Nanobody variants against a bacterial L-rhamnose mutarotase

The nanobody covered a largely helical surface of bacterial L-rhamnose mutarotase, where alanines lie among charged and larger nonpolar side chains, next to strand and loop residues. All structures and binding changes here were computed from predicted interfaces, and none was measured.

Target sequence: MKRIGMVIGLRDEHEAEYRRLHAGEGVRDLLAQANIRNFTIYLTRFPDGQLYEFAHYEYVGADYEGDMARLAAHPRNIEWLKMCDPMQVPLPGSDGWTVMEEVYHND

Starting nanobody, the first lead: QWQLVESGGGLVQAGGSLRLSCTASGFISKNYIMGWYRQTAGNEREWVAFILSSGRIFYADSVEGRFTISRDNAKNTVYLQMNSLKPEDTAVYYCAALEPGRMFAALKAYWGQGTPVTVSS

The two are predicted to dock like this:
């Protein structure tokens, strides 16, 4: 099992639409098919005034490269990311989500 | 800034063969997923075959054993060899270059204009 934590900024003008999209079905079935479990996104505003998304998920599959490749190539996932990508603000030095270092885990 | 140009589509009898080509006009990053999709009128575009930068290849179940994807890096070209064609393979075929993201990162897709394939019974 792999545990992934990641962070990205969210544009203020897109917060309402972002929340609306993630309240619906989106690509939940595709994530499950890619062996992704417990995908959770937290949202908070930092003192610098910027909204940040903190996400966590677990990968329970046996072929991470294959599962991610099939997910990435799926037309519905491509369209989903086209909608979400313009709403997000990568951290300096990143072209998307920034993967965070895991420093603690308790079963 | 750069384009994907497909060629090789046309009309063919069932059981026949066609070879599709897709040439990029500029440099394709080695981390891109290259592949072929197809679309019939009124339906969603579906993937057919793709090849990773690692060289791993994936086929849709409906074409496995009949279609072969290959890549010629010297020519910036990806091929789709289509054998044992069936009427249900009739579609517009699109070449795609996909930038793989970190799962939900900014995945960018670049598409060709499409090349029609008609398989007559």
């Amino acid at each position: 099992m792999k545990r992934i934590g990641m962070v990205i900024g969210l544009r203020d003008e897109h917060e309402a639409e972002y929340r609306r999209l993630h309240a619906g079905e989106g690509v939940r079935d595709l994530l499950a098919q890619a062996n992704i479990r417990n995908f959770t996104i937290y949202l908070t505003r930092f003192p610098d005034g910027q909204l940040y998304e903190f996400a966590h998920y677990e990968y329970v599959g046996a072929d991470y490269e294959g599962d991610m490749a099939r997910l990435a190539a799926h037309p519905r996932n491509i369209e989903w990311l086209k909608m979400c990508d313009p709403m997000q603000v990568p951290l300096p030095g990143s072209d998307g989500w920034t993967v965070m270092e895991e420093v603690y885990h308790n079963d | 800034q750069w384009q994907l140009v497909e060629s090789g589509g046309g009309l063919v009898q069932a059981g026949g063969s066609l070879r599709l080509s897709c040439t990029a006009s500029g440099f394709i990053s080695k981390n891109y997923i290259m592949g072929w999709y197809r679309q019939t009128a009124g339906n969603e575009r579906e993937w057919v075959a793709f090849i990773l930068s690692s060289g791993r290849i994936f086929y849709a179940d409906s074409v496995e054993g009949r279609f072969t994807i290959s890549r010629d890096n010297a020519k910036n070209t990806v091929y789709l060899q289509m054998n044992s064609l069936k009427p249900e393979d009739t579609a517009v075929y699109y070449c795609a270059a996909l930038e793989p993201g970190r799962m939900f990162a900014a995945l960018k897709a670049y598409w060709g204009q499409g090349t029609p394939v008609t398989v007559s019974s």

At the start, the binder's CDR2 loop lay along target residues 63 to 73, its framework Tyr37 hydrogen-bonded to the backbone of target Ala73, and its CDR3 loop reached target Met6, Phe39 and Tyr57. Each design was made from the current lead, the best so far.

With Phe104Tyr in place in CDR3, the target was predicted to be engaged about as well as by the starting binder. Phenylalanine had touched target Met6, Leu31 and Phe39, whereas tyrosine lay against Met68, and binder Ala109 picked up target Ile78. The trade seemed even, and the lead stood.

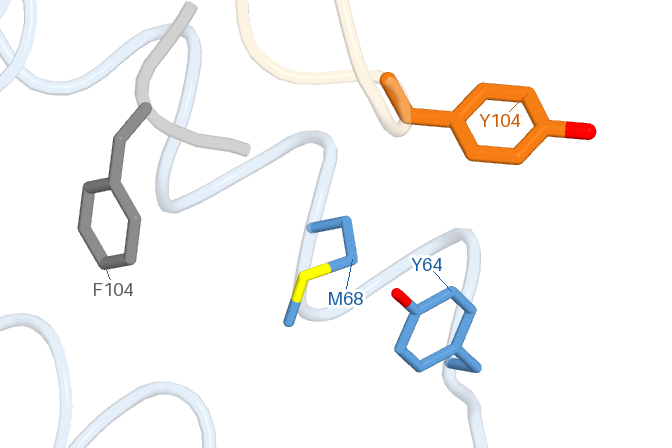
Phe104Tyr near target Tyr64 and Met68 (blue), with the old side chain gray, the new one orange and the old binder overlaid on the new pose. Here and below, any dashes link polar atoms that lie close in one sampled model; the description keeps to bonds found in a majority of the models.

My guess from the model was that Leu52Tyr in CDR2 with Leu107Tyr in CDR3 greatly weakened binding. Binder Leu52 had covered target Glu65 and Ala69, and binder Leu107 had met target Ala72. The variant could not be placed reliably; either larger ring may have crowded the helical surface.

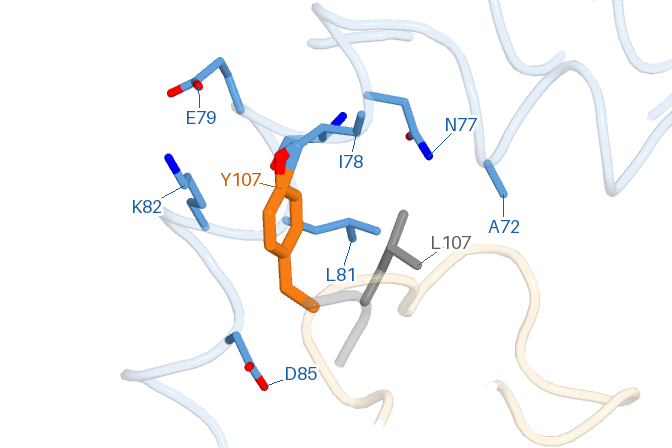
Leu107Tyr near target Ala72, Ile78 and Leu81.

The Phe50Val variant, changed in CDR2, engaged the target about as strongly as the current lead in the prediction. The ring had spanned target Ala69, Arg70 and Ala73, while valine only grazed Ala73. That coverage appeared dispensable, though the mutation was not kept.

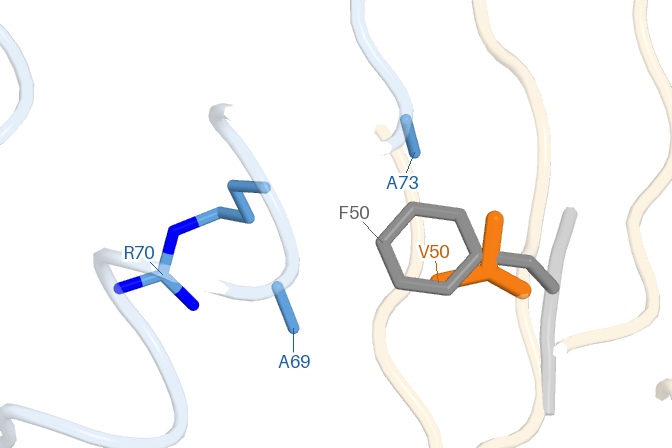
Phe50Val beside target Ala69, Arg70 and Ala73.

The short version for Leu52Phe: likely no change in predicted binding. Both side chains rested on target Glu65 and Ala69. The pose shifted, moving the hydrogen bond of binder Tyr37 from the backbone of target Ala73 to that of Ala72, so the ring seemed accommodated without benefit.

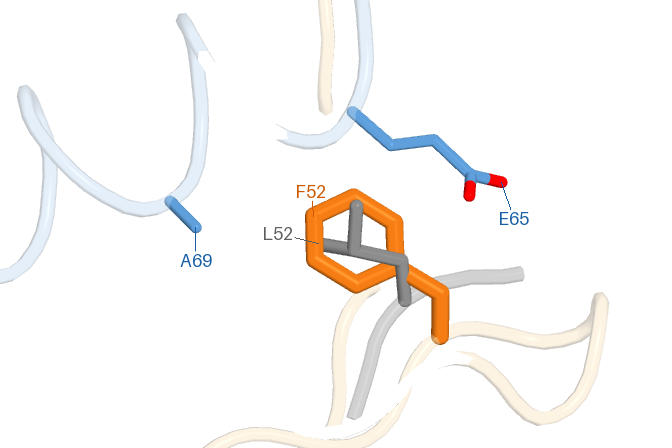
Leu52Phe beside target Glu65 and Ala69, with the old binder overlaid on the new pose.

Variant Arg56Glu, in CDR2, behaved in the model as a compromised binder. Arginine had formed salt bridges with target Asp63 and Glu65. No dependable pose emerged with glutamate, which those two acids would plausibly repel.

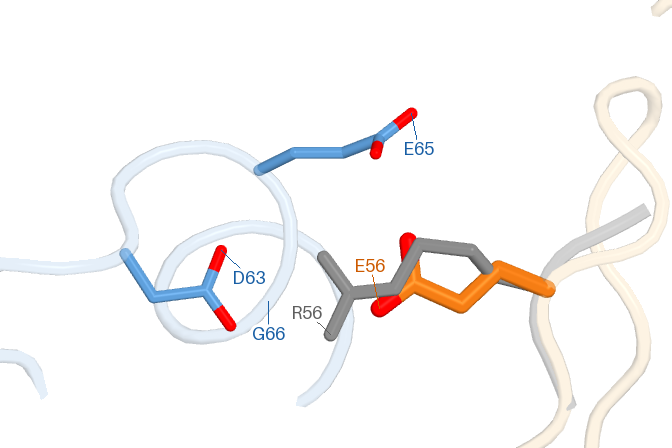
Arg56Glu near target Asp63 and Glu65, with the variant overlaid on the earlier pose.

The sequence containing Leu107Val was predicted to bind more tightly and became the current lead. Leucine had touched target Ala72, but valine had no consistent partner. Binder Glu44 and Ala106 gained contacts with target Arg76 and Leu81, respectively, so the smaller side chain may have helped indirectly, by letting the binder settle.

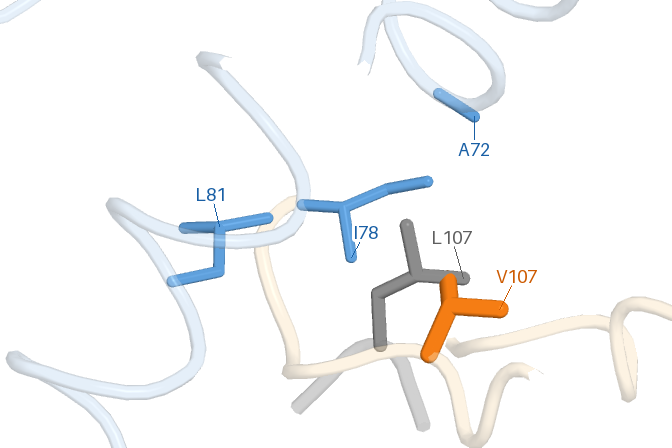
Leu107Val near target Ala72, Ile78 and Leu81.

With Phe50Trp and Leu52Phe in place, modelled engagement was far worse than for the current lead. The original pair had covered target Glu65, Ala69, Arg70 and Ala73; the new pose was uncertain. The earlier tolerance of Leu52Phe cast suspicion on tryptophan or on the combined bulk.

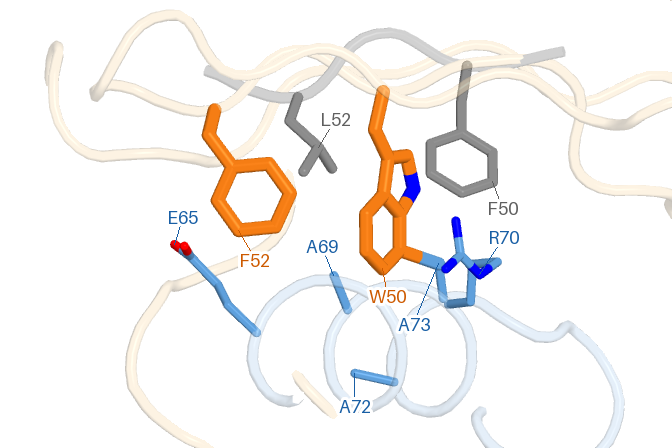
Phe50Trp and Leu52Phe near target Glu65, Ala69, Arg70 and Ala73.

I read the prediction for Phe58Glu, in CDR2, as weaker binding. The ring had lain across target Gly66, Ala69 and Arg70. Glutamate formed a salt bridge with target Arg70 but sat near the negative Asp63, and the bridge apparently could not offset the repulsion and lost packing.

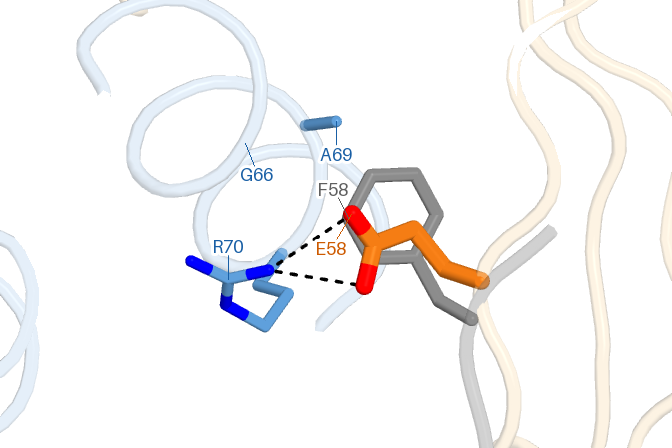
Phe58Glu beside target Gly66, Ala69 and Arg70.

The Arg56Lys variant was computed to engage the target less strongly than the current lead. Lysine kept the salt bridge to target Asp63 but lost the one to Glu65. Positive charge alone seemed insufficient, perhaps because arginine's broad guanidinium group can span two acids.

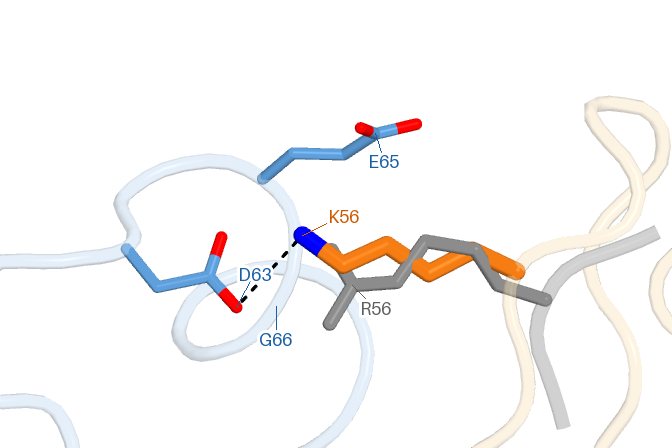
Arg56Lys near target Asp63, Glu65 and Gly66.

The prediction for Phe104Gly, in short: likely no change. In the current lead, the ring touched target Met6, Ile36, Phe39 and Tyr57. Glycine instead made a backbone-to-backbone hydrogen bond with target Ala72, which may have compensated. The lead kept its phenylalanine.

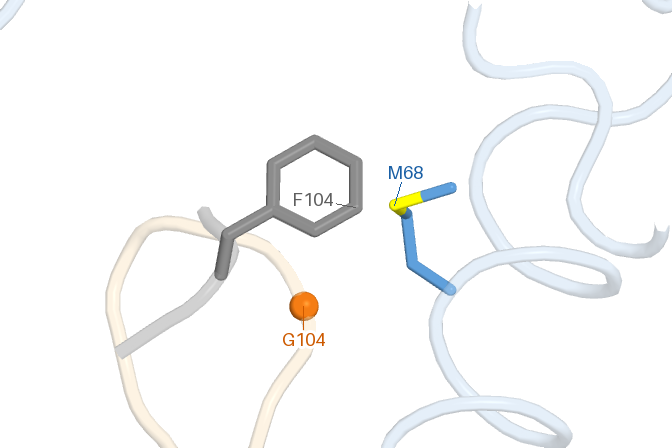
Phe104Gly near target Met68, with the old binder overlaid on the new pose.

Variant Phe58Tyr behaved as a poorer binder in the model. Tyrosine hydrogen-bonded to target Asp63 and the backbone of Gly66, but gave up phenylalanine's contacts with Ala69 and Arg70. As with glutamate, polar gains seemed a poor exchange for nonpolar coverage of the helix.

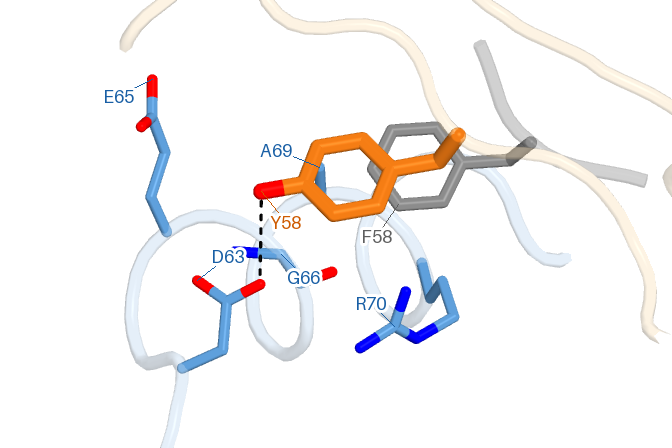
Phe58Tyr near target Asp63, Gly66, Ala69 and Arg70.

The sequence containing Phe50Trp and the CDR3 mutation Arg102Gln was predicted to bind far more loosely, and gave no trustworthy pose. Binder Arg102 had formed a salt bridge with target Asp95, which neutral glutamine cannot do, and tryptophan may have been too large against target Ala69, Arg70 and Ala73. The two effects could not be separated.

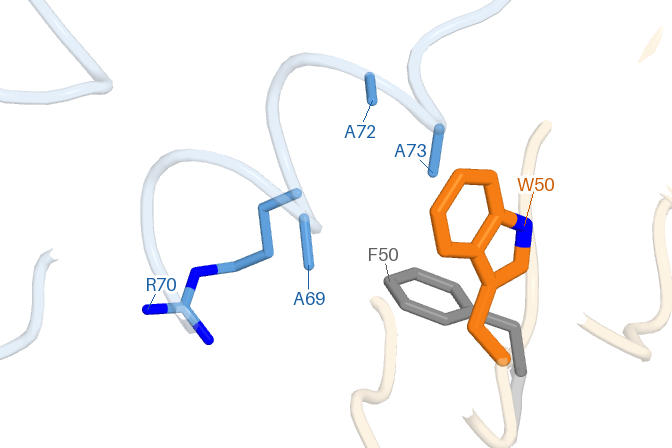
Phe50Trp near target Ala69, Arg70, Ala72 and Ala73.

With Ala106Gly in place in CDR3, predicted engagement roughly matched the current lead, which was retained. Alanine's contacts with target Leu81 and Asp85 faded, while other CDR3 residues reached target Ile78, Gly96 and Trp97, possibly balancing the loss.

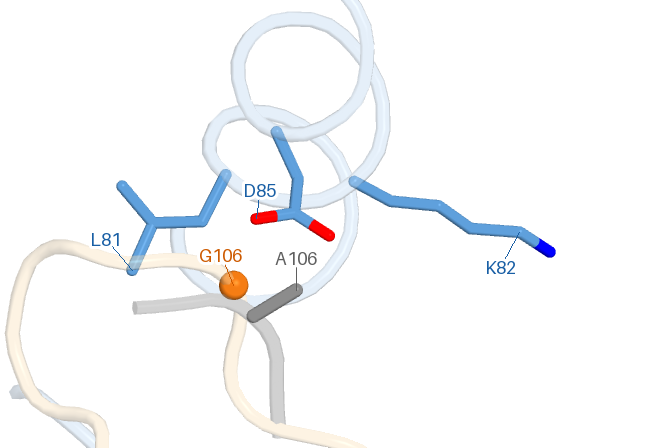
Ala106Gly beside target Leu81, Lys82 and Asp85.

My guess from the model was that Ala105Leu, in CDR3, strengthened binding. Alanine had only brushed target Leu81, Asp85, Asp95 and Gly96, whereas leucine nestled against Met6, Tyr57 and Trp97. Burying that hydrophobic patch probably outweighed the lost salt bridge between binder Arg102 and target Asp95. The mutation joined Leu107Val in the current lead.

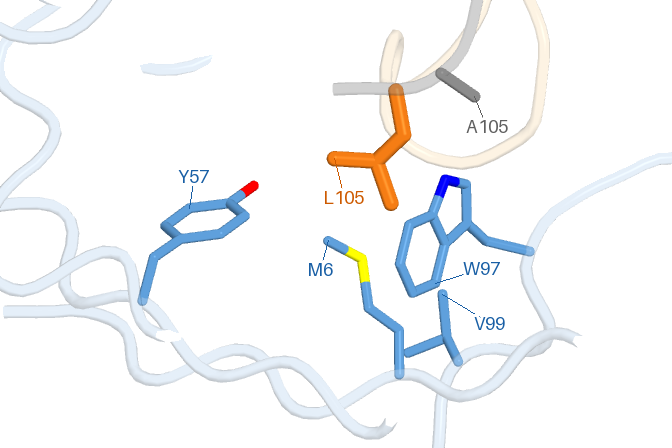
Ala105Leu near target Met6, Tyr57 and Trp97, with the old binder overlaid on the new pose.

The variant with Pro100Leu and Ala106Tyr, both in CDR3, was predicted to engage the target more strongly than the current lead, and replaced it. Proline had lacked a consistent contact, and leucine only skimmed target Ala72. Alanine had grazed target Leu81, and tyrosine grazed Asp85 and Asp95. Elsewhere, binder Trp47 gained target Ala73, binder Leu98 gained target Ile78, and binder Val107 moved from target Ile78 to Leu81. The benefit may have been indirect, and neither mutation could be credited alone.

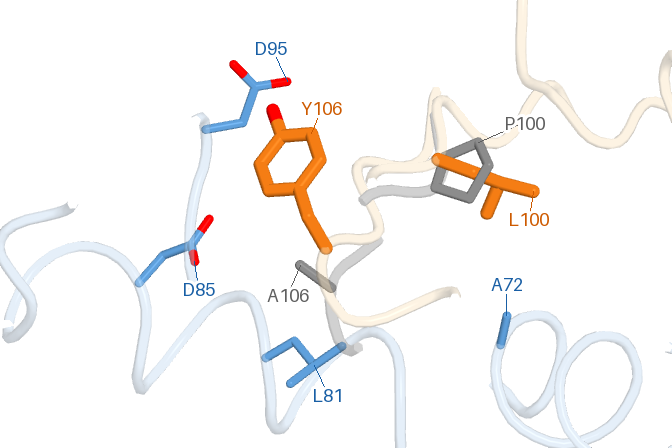
Pro100Leu and Ala106Tyr near target Ala72, Leu81, Asp85 and Asp95.

The short version for Phe50Trp with Arg56His: much worse predicted binding. Tryptophan kept target Arg70 and Ala73 but lost Ala69. Histidine touched and hydrogen-bonded to target Glu65, replacing arginine's salt bridges to Asp63 and Glu65. Both losses could have contributed.

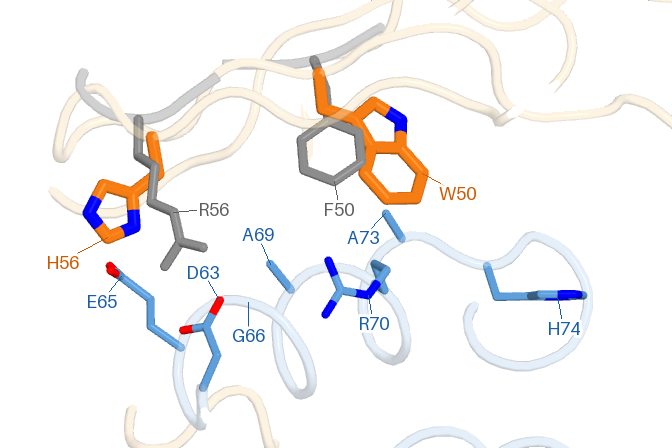
Phe50Trp and Arg56His near target Asp63, Glu65, Ala69, Arg70 and Ala73.

The variant combining Phe58Tyr with the reversion Leu100Pro behaved in the model as a severely compromised binder. Tyrosine held target Gly66 and Arg70 but again missed Ala69, and proline lost leucine's light touch on target Ala72. Binder Trp47 and Val107 also let go of target Ala73 and Leu81, respectively. Phe58Tyr had already hurt alone, so the reversion's share was unclear.

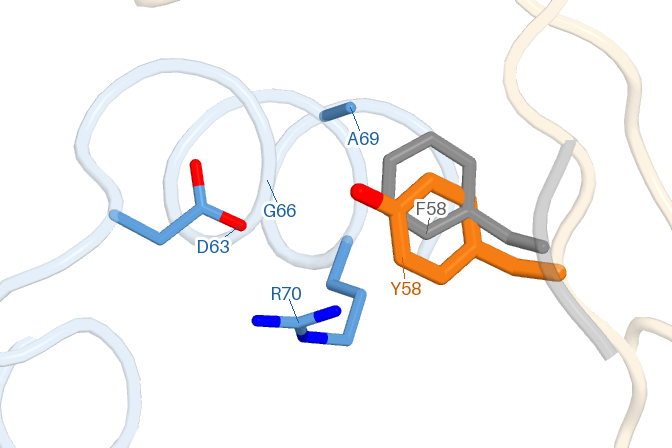
Phe58Tyr beside target Asp63, Gly66, Ala69 and Arg70.

The sequence containing Ile33Leu in CDR1 and Phe58Val was predicted to bind more loosely. Isoleucine had rested on target Ala69, which leucine scarcely reached, and valine kept only target Arg70 from the ring's contacts. Binder Arg56 also lost its salt bridge to target Glu65. Either mutation may have loosened the fit along the helix.

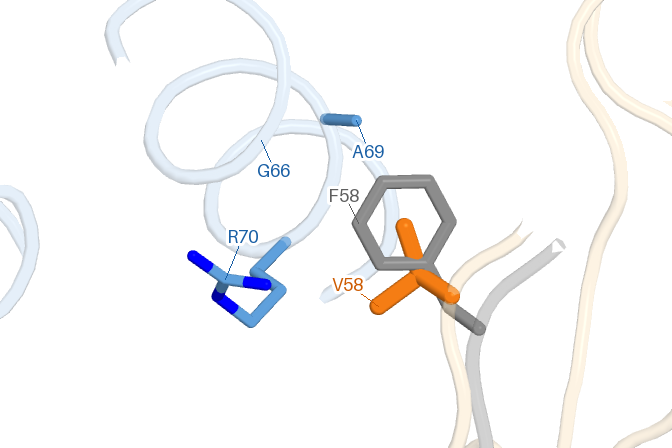
Phe58Val beside target Gly66, Ala69 and Arg70.

The best design overall carried Pro100Leu, Ala105Leu, Ala106Tyr and Leu107Val. It ranked far above the start in predicted binding, with a confidently modelled interface.

Final sequence: QWQLVESGGGLVQAGGSLRLSCTASGFISKNYIMGWYRQTAGNEREWVAFILSSGRIFYADSVEGRFTISRDNAKNTVYLQMNSLKPEDTAVYYCAALELGRMFLYVKAYWGQGTPVTVSS

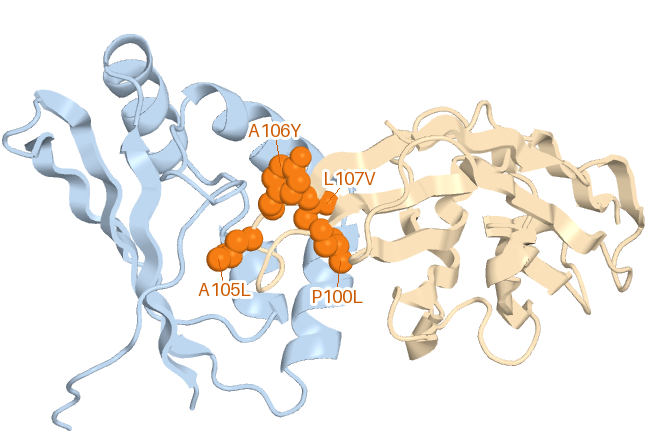
The final complex, with the target pale blue, the binder pale orange and side chains that differ from the start as orange spheres.

Against this target, the predictions favored a CDR2 that matches the helix and its neighboring acids: binder Arg56 bridging target Asp63 and Glu65, and binder Phe58 lying over target Gly66, Ala69 and Arg70. Even the conservative Arg56Lys and Phe58Tyr fared worse. Binder position 50 accepted phenylalanine or valine, and position 52 leucine or phenylalanine.

In CDR3, they favored leucine at 105 to reach target Met6 and Trp97, valine over leucine at 107, and Leu100 with Tyr106 as a pair, while position 104 tolerated both tyrosine and glycine. They argued against acidic side chains near target Asp63 and Glu65, and against trading the packing of binder Phe58 for polar contacts. Tryptophan at binder position 50 and tyrosines at 52 and 107 also looked best avoided, although each was tried only alongside another mutation.